# Mutating a minibinder against a bacterial universal stress protein

The target was a bacterial universal stress protein, from a family that helps cells endure adverse conditions.

Target sequence: MYRRILVPLEHTDYDDAIVSHVRELAKLCHASVVLIHVADGWAARNQHQLVLRESAEMKYDREYLEERADALESAGIVTECVLAGGDPGKEIAAAAEREHCDLVAMSTHGHRGLQDLLRGSVANEVRHHTTVPVLMVRGTPRHLHPA

Starting binder, 77 residues: NIKKEIEELGNKLKKKFKEIVRFELAYSPEDKLFLIIFVFKYKDDEEGFKIADEVFDIIEENKELYEKLAVSALVEN

Predicted complex (target, then binder):
Amino acid sequence: MYRRILVPLEHTDYDDAIVSHVRELAKLCHASVVLIHVADGWAARNQHQLVLRESAEMKYDREYLEERADALESAGIVTECVLAGGDPGKEIAAAAEREHCDLVAMSTHGHRGLQDLLRGSVANEVRHHTTVPVLMVRGTPRHLHPA
Amino acid sequence: NIKKEIEELGNKLKKKFKEIVRFELAYSPEDKLFLIIFVFKYKDDEEGFKIADEVFDIIEENKELYEKLAVSALVEN
């Protein structure tokens, strides 16, 4: 089915849903995983003026990705990390092709409907910049699960 | 039978939303969880996301099944 799955992470609690879903999917498909985080476009566009601050944030983001990758590796899933800067949609699409992924798996913030429609632009940009299929999972942190 | 109930829900949603081409169902015995993937085809991205959200909303209303499902939407190009 899928052999190599690109998983963009936001470095937020919403990442739990997509990581949990991909863990199950990758096991069923015997797929490898590539975790990517694209540093905020503001930070990437201003990095020469914010070198010290950006360096600390990049280390923090890298440690986060490595922690998530270690968890997937402990579940038997071969996992690699990519930290990038720039426009999220373009960088994710480029990484999917560069890393030879056959799926991009993304989280949405679906607990508030209309806000998801407004925030879906990264997934739309990915779809417009690559032919790699996009799988979407609704990110619903546990405390926001409706009764 | 939970598998049958999930398949019936999937078939109902496929009939309701023409943008759903198919759904795929798999089971993870390790996590005791069903994975359901709804495969969509649409031209208008905003409408496509709206339809996917409606599908997620309908599934989440069935709380008994929702707790046993991992739900995703795949958009084919």

The site on the target comprised a strand from V134 to R138, a helix face from S20 to L28, and nearby residues including R127. The binder laid its third strand along the target's strand, flanked by its second helix and the rest of its sheet. All structures and outcomes here were computed, and none was tested experimentally.

1. The first variant changed D to E at position 53 and A to T at position 73. Binder D53, in the second helix, had formed a salt bridge with target R138, and A73 had paired backbones with target M136. The thing to know about these mutations is that they greatly weakened the predicted interaction. Both contacts survived and E53 added a hydrogen bond to target T108, while binder D31 switched from target K27 to R23. These contacts did not explain the drop, and the starting design remained the running best.

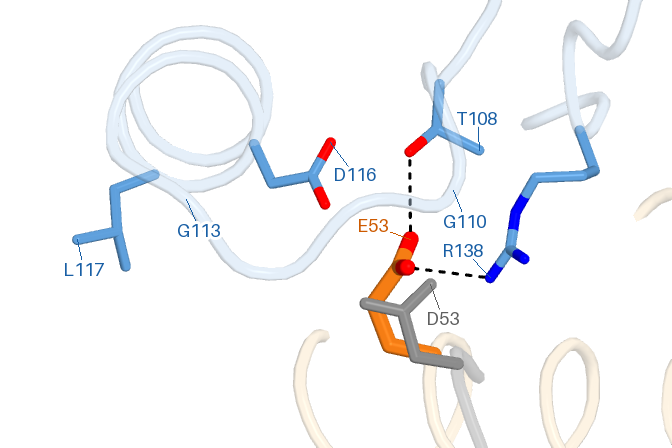
D to E at position 53 near target T108 and R138, with the old side chain gray, the new one orange and target residues blue. Here and below, any dashes link polar atoms that lie close in one sampled model; the text goes by what most predictions agree on, which may be fewer bonds.

2. Next came V to A at position 71 and V to P at position 75, both in the third strand. V71 had grazed target H21 and V137; V75 had rested against target R127 and paired backbones with V134. With these in place, the binder was predicted to underperform the running best. The pose shifted, and A71 gained a backbone bond to target R138, but P75 only brushed the target. Proline lacks an amide hydrogen and may have suited this strand poorly.

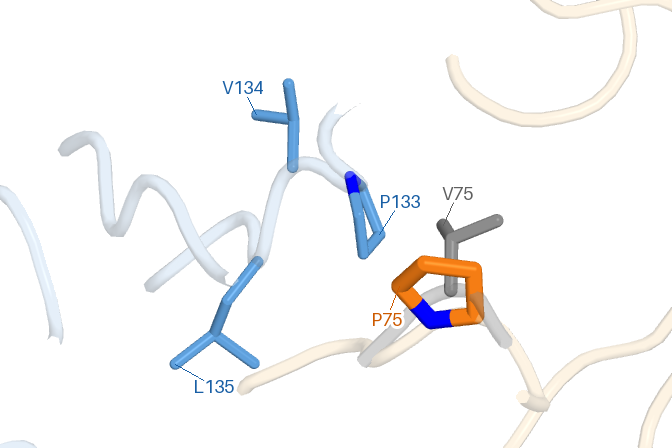
V to P at position 75 beside target P133, V134 and L135, with the old binder overlaid on the new pose.

3. This variant combined D to Y at position 45 with S to H at position 72. D45 had formed a salt bridge with target R127, and S72 a hydrogen bond with target H21. The binder carrying both fell far below the running best in predicted binding. H72 kept the hydrogen bond, but Y45 merely lay against target A123 and R127. Losing the charge pair, along with packing on target L25 and L135, may have been the cost.

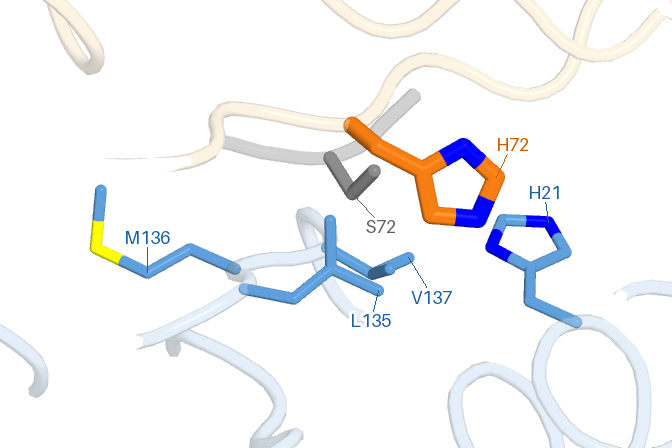
S to H at position 72, with target H21, L135 and V137.

4. Three mutations came together: S to V at position 28, F to V at position 49 and F to I at position 56. The old residues had contacted target E24, G120 and R138, respectively. As a result of the mutations, much predicted affinity was lost. The binder could not be placed reliably, so there were no new contacts to interpret.

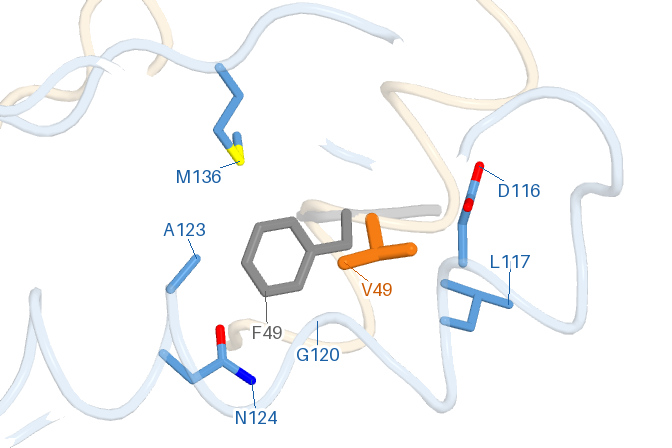
F to V at position 49 near target G120 and N124, with the variant overlaid on the earlier pose.

5. The next variant changed F to L at position 56, V to I at position 71 and E to K at position 76. F56 had leaned on target R138, V71 had grazed the target, and E76 had no lasting contact. Together, the mutations greatly weakened the modelled interaction. L56 still reached target R138 and added L114, but the pose moved and contacts with target K27 and R127 disappeared. The aromatic ring may have supported the arginine better, though its effect was not isolated.

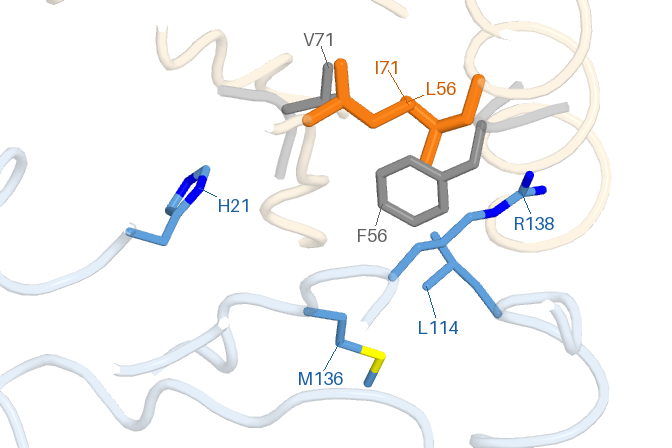
F to L at position 56 and V to I at position 71, with target H21, L114 and R138.

6. Two aspartates were replaced, D to Y at position 31 and D to Y at position 53. They had formed salt bridges with target K27 and R138, respectively. With the tyrosines in place, the binder was predicted to underperform the running best by far. In a shifted pose, Y31 hydrogen-bonded to target R23, and Y53 settled among target T108, D116, G120 and M136. These new contacts apparently could not replace the two charge pairs.

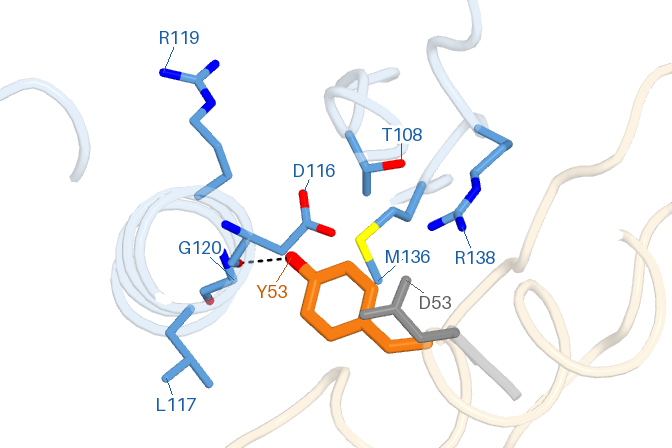
D to Y at position 53, with target T108, D116, G120 and R138.

7. This variant paired F to D at position 49 with D to E at position 53. F49 had touched target G120, and D53 had bonded to target R138. The binder carrying them trailed the running best in predicted binding. D49 formed a salt bridge with target R127, and E53 held R138, but the binder shifted and its D31 traded target K27 for R23. The contacts offered no clear cause.

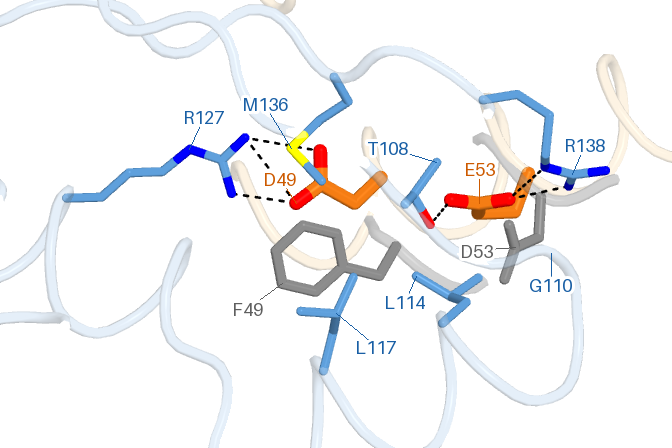
F to D at position 49 and D to E at position 53, with target T108, R127 and R138.

8. The sheet received A to M at position 26, A to T at position 73 and V to K at position 75. A26 had scarcely reached target L28, while A73 and V75 had paired with the target's strand. As a result of these mutations, predicted affinity was gained, and the variant became the running best. In a new pose, M26 lay against target E24 and L25, T73 kept its backbone bond, and K75 lost its own and sat near the like-charged target R127. Methionine's longer reach may have outweighed that drawback, but no mutation was tested alone.

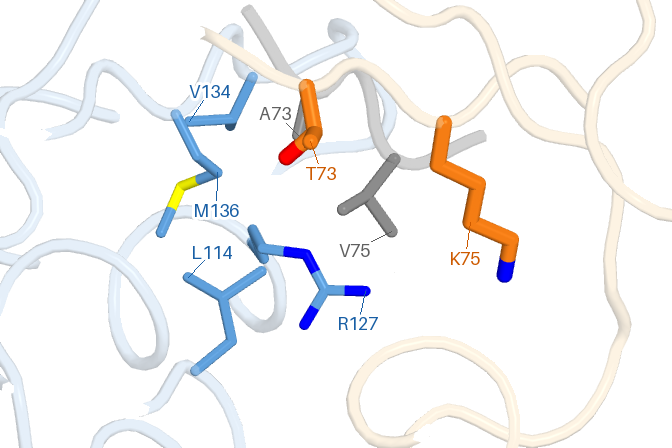
A to T at position 73 and V to K at position 75, with target R127, V134 and M136.

9. Onto that design went E to D at position 30, E to R at position 46 and K to R at position 63. Loop residue E30 had bridged target R23 and K27, E46 had touched target L118, and K63 had no steady partner. The thing to know about this set is that it sharply weakened the predicted interaction. R46 still touched L118, but D30 bridged only K27. The shorter acid probably could not span both positive charges.

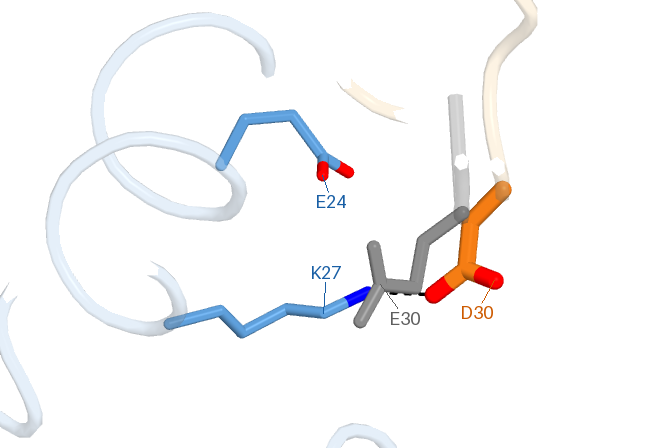
E to D at position 30 near target E24 and K27, with the old binder overlaid on the new pose.

10. Next were E to R at position 30 and V to A at position 71. E30 had paired with target R23 and K27, and V71 now had a backbone bond to target R138. With both mutations in place, the binder was expected to underperform the running best. The pose shifted, leaving both new residues only skimming the target. A positive charge facing two basic residues was the likely problem.

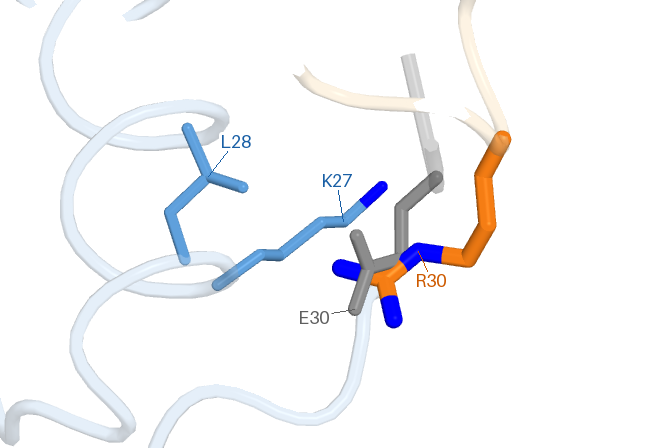
E to R at position 30 near target K27 and L28, with the old binder overlaid on the new pose.

11. This variant changed D to E at position 31, L to I at position 35 and K to R at position 50. D31 had bonded to target S20 and R23, L35 had covered target S20, H21 and E24, and K50 had touched target Q115. The resulting binder fell short of the running best in predicted binding. After a shift, E31 and I35 met only target E24, and R50 had no stable contact. Like charges and thinner packing plausibly loosened the fit against the target helix.

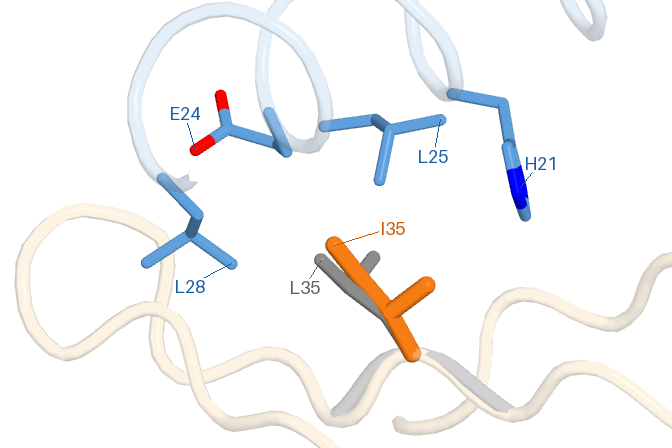
L to I at position 35 near target H21, E24 and L25, with the old binder overlaid on the new pose.

12. Two earlier mutations were combined, F to D at position 49 and V to A at position 71. F49 had nestled among target L114, Q115, L118 and R127, and V71 had paired backbones with target R138. As a result of the pair, predicted affinity rose, giving a new running best. D49 formed a salt bridge with target R127, binder D45 gained packing on that arginine, and A71 kept the backbone bond. The charge pair may have helped. Both mutations had appeared in poorer variants, so their value seemed to depend on the surrounding sequence.

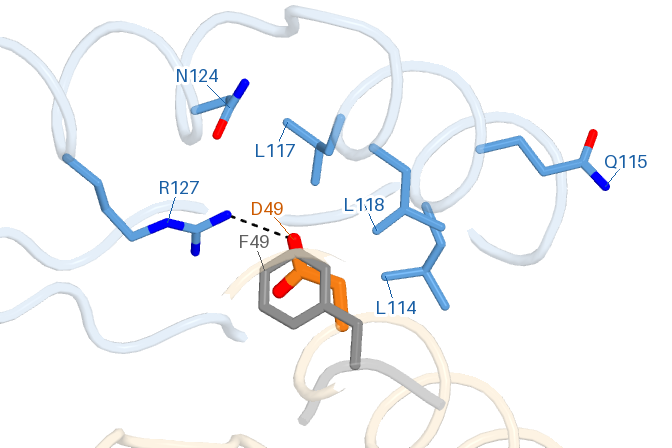
F to D at position 49, with target L114, Q115, L118 and R127.

13. That design then took L to V at position 35 and K to P at position 75. L35 had spanned target S20, H21 and E24, whereas K75 had only brushed target V134. These mutations weakened the predicted interaction. V35 reached only H21, and P75 made little contact. Reduced packing, proline in a strand, or both could have been responsible.

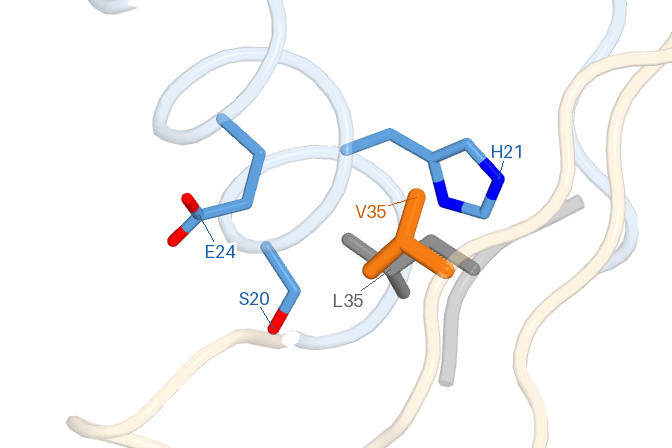
L to V at position 35, with target S20, H21 and E24.

14. The next variant changed F to L at position 40, D to F at position 45 and Y to A at position 66. Only D45 had steadily engaged the target, through its salt bridge with R127. With these in place, the binder was predicted to underperform the running best. F45 lay against target N124, R127 and H128. As with tyrosine, a ring seemed a poor substitute for the charge, although the other mutations might have disturbed the binder's own fold.

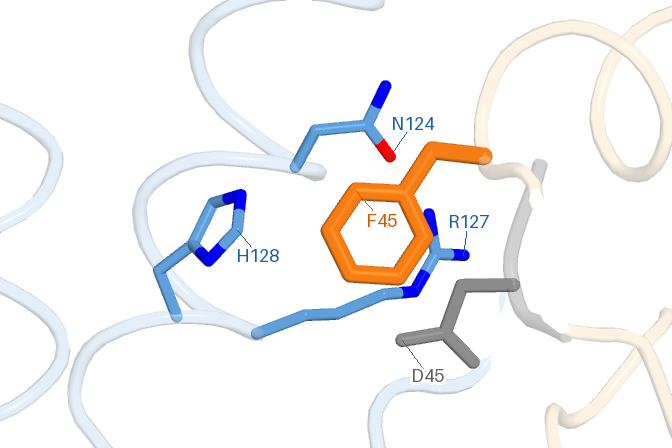
D to F at position 45, with target N124, R127 and H128.

15. Here N to S at position 1 accompanied D to E at position 53. N1 had no regular target partner, and D53 had bridged target R138. The binder carrying both roughly matched the running best in predicted binding and was not carried forward. E53 preserved the salt bridge, suggesting that either acid could serve in this background.

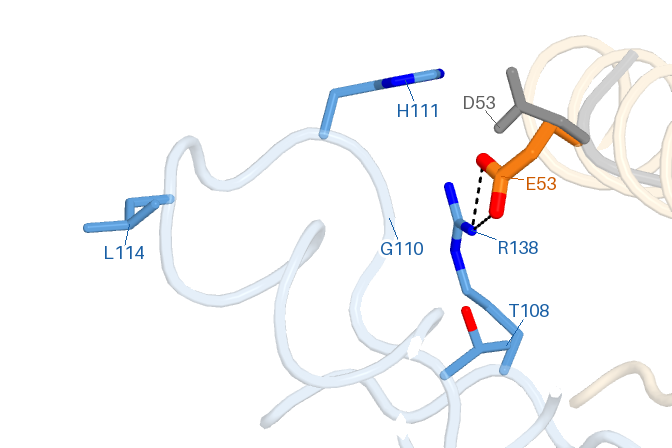
D to E at position 53, with target T108, H111 and R138.

16. D to E at position 53 returned with S to A at position 72. D53 had bridged target R138, and S72 had hydrogen-bonded to target H21. As a result of the pair, predicted affinity was essentially neither gained nor lost, and the running best stayed. E53 kept its bridge and A72 still touched target L135 and V137, though binder D45 released target R127. A new backbone bond from binder A70 to target H21 perhaps compensated for the missing hydroxyl.

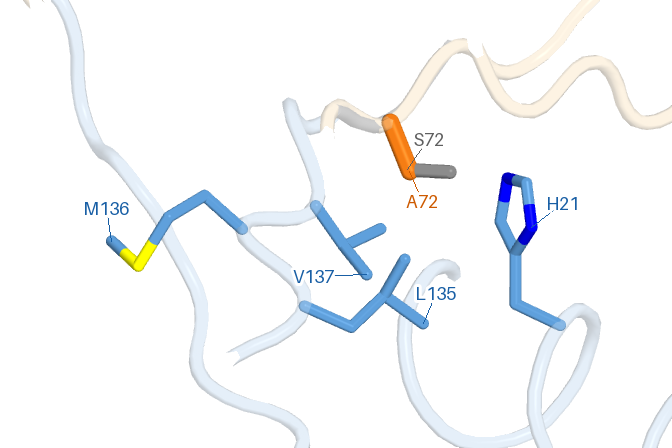
S to A at position 72, with target H21, L135 and V137.

17. This variant changed K to E at position 4, V to I at position 39 and A to N at position 70. Only A70 had approached the target, lightly touching H21. The thing to know about these mutations is that they left the predicted interaction about the same, and they were not kept. N70 hydrogen-bonded to target H21 and the R138 backbone, a gain possibly offset by the lost bridge between binder D45 and target R127.

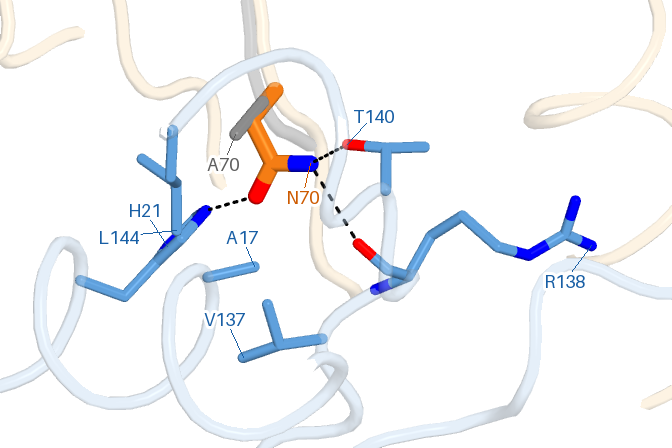
A to N at position 70, with target H21, V137 and R138.

18. S to H at position 28 came with E to Y at position 60. S28 had rested against target E24, and E60 had formed a salt bridge with target R138. With both in place, the binder was predicted to underperform the running best by a wide margin. H28 contacted target E24, K27 and L28, while Y60 bonded only to the R138 backbone. The lost charge pair and added bulk may both have contributed, as the pose also shifted.

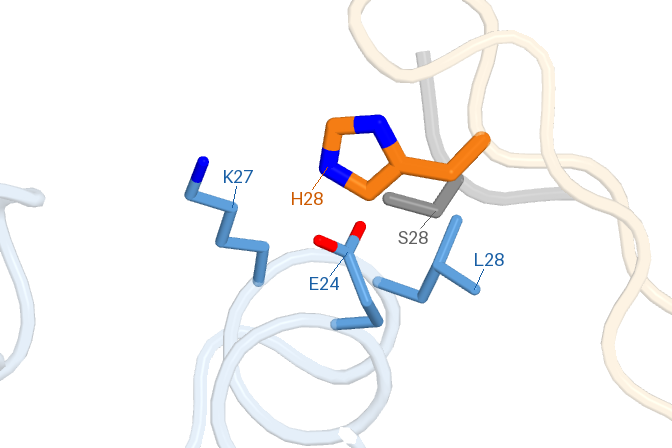
S to H at position 28 near target E24, K27 and L28, with the old binder overlaid on the new pose.

The overall best was variant 12, predicted to bind better than the start and modelled with a confident interface. It carried A to M at position 26, F to D at position 49, V to A at position 71, A to T at position 73 and V to K at position 75.

Final binder: NIKKEIEELGNKLKKKFKEIVRFELMYSPEDKLFLIIFVFKYKDDEEGDKIADEVFDIIEENKELYEKLAASTLKEN

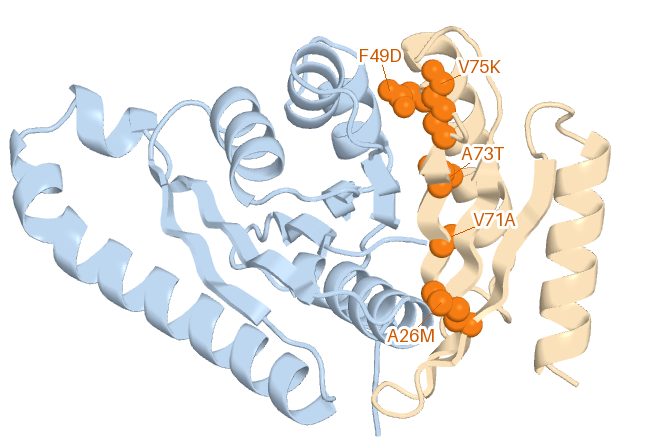
The final complex, with the target pale blue, the binder pale orange and side chains that differ from the start as orange spheres.

The predictions favored a binder whose third strand paired with target R138 and M136 through the backbone at positions 71 and 73, with a small residue at 72 and leucine at 74 against target L135. They favored acids along the second helix, at positions 45 and 49 for target R127 and at 53, 57 and 60 for target R138, with phenylalanine at 56 alongside. Against the target helix, they favored methionine at binder position 26, serine at 28, leucine at 35, and glutamate at 30 and aspartate at 31 for target K27 and R23.

The changes to avoid, each seen only in combination with others, were aromatic rings replacing interface acids, a shorter or positive side chain at position 30, isoleucine or valine at 35, larger residues at 28, and proline at 75. Extra contacts alone did not reliably improve predicted binding, especially when they displaced a salt bridge.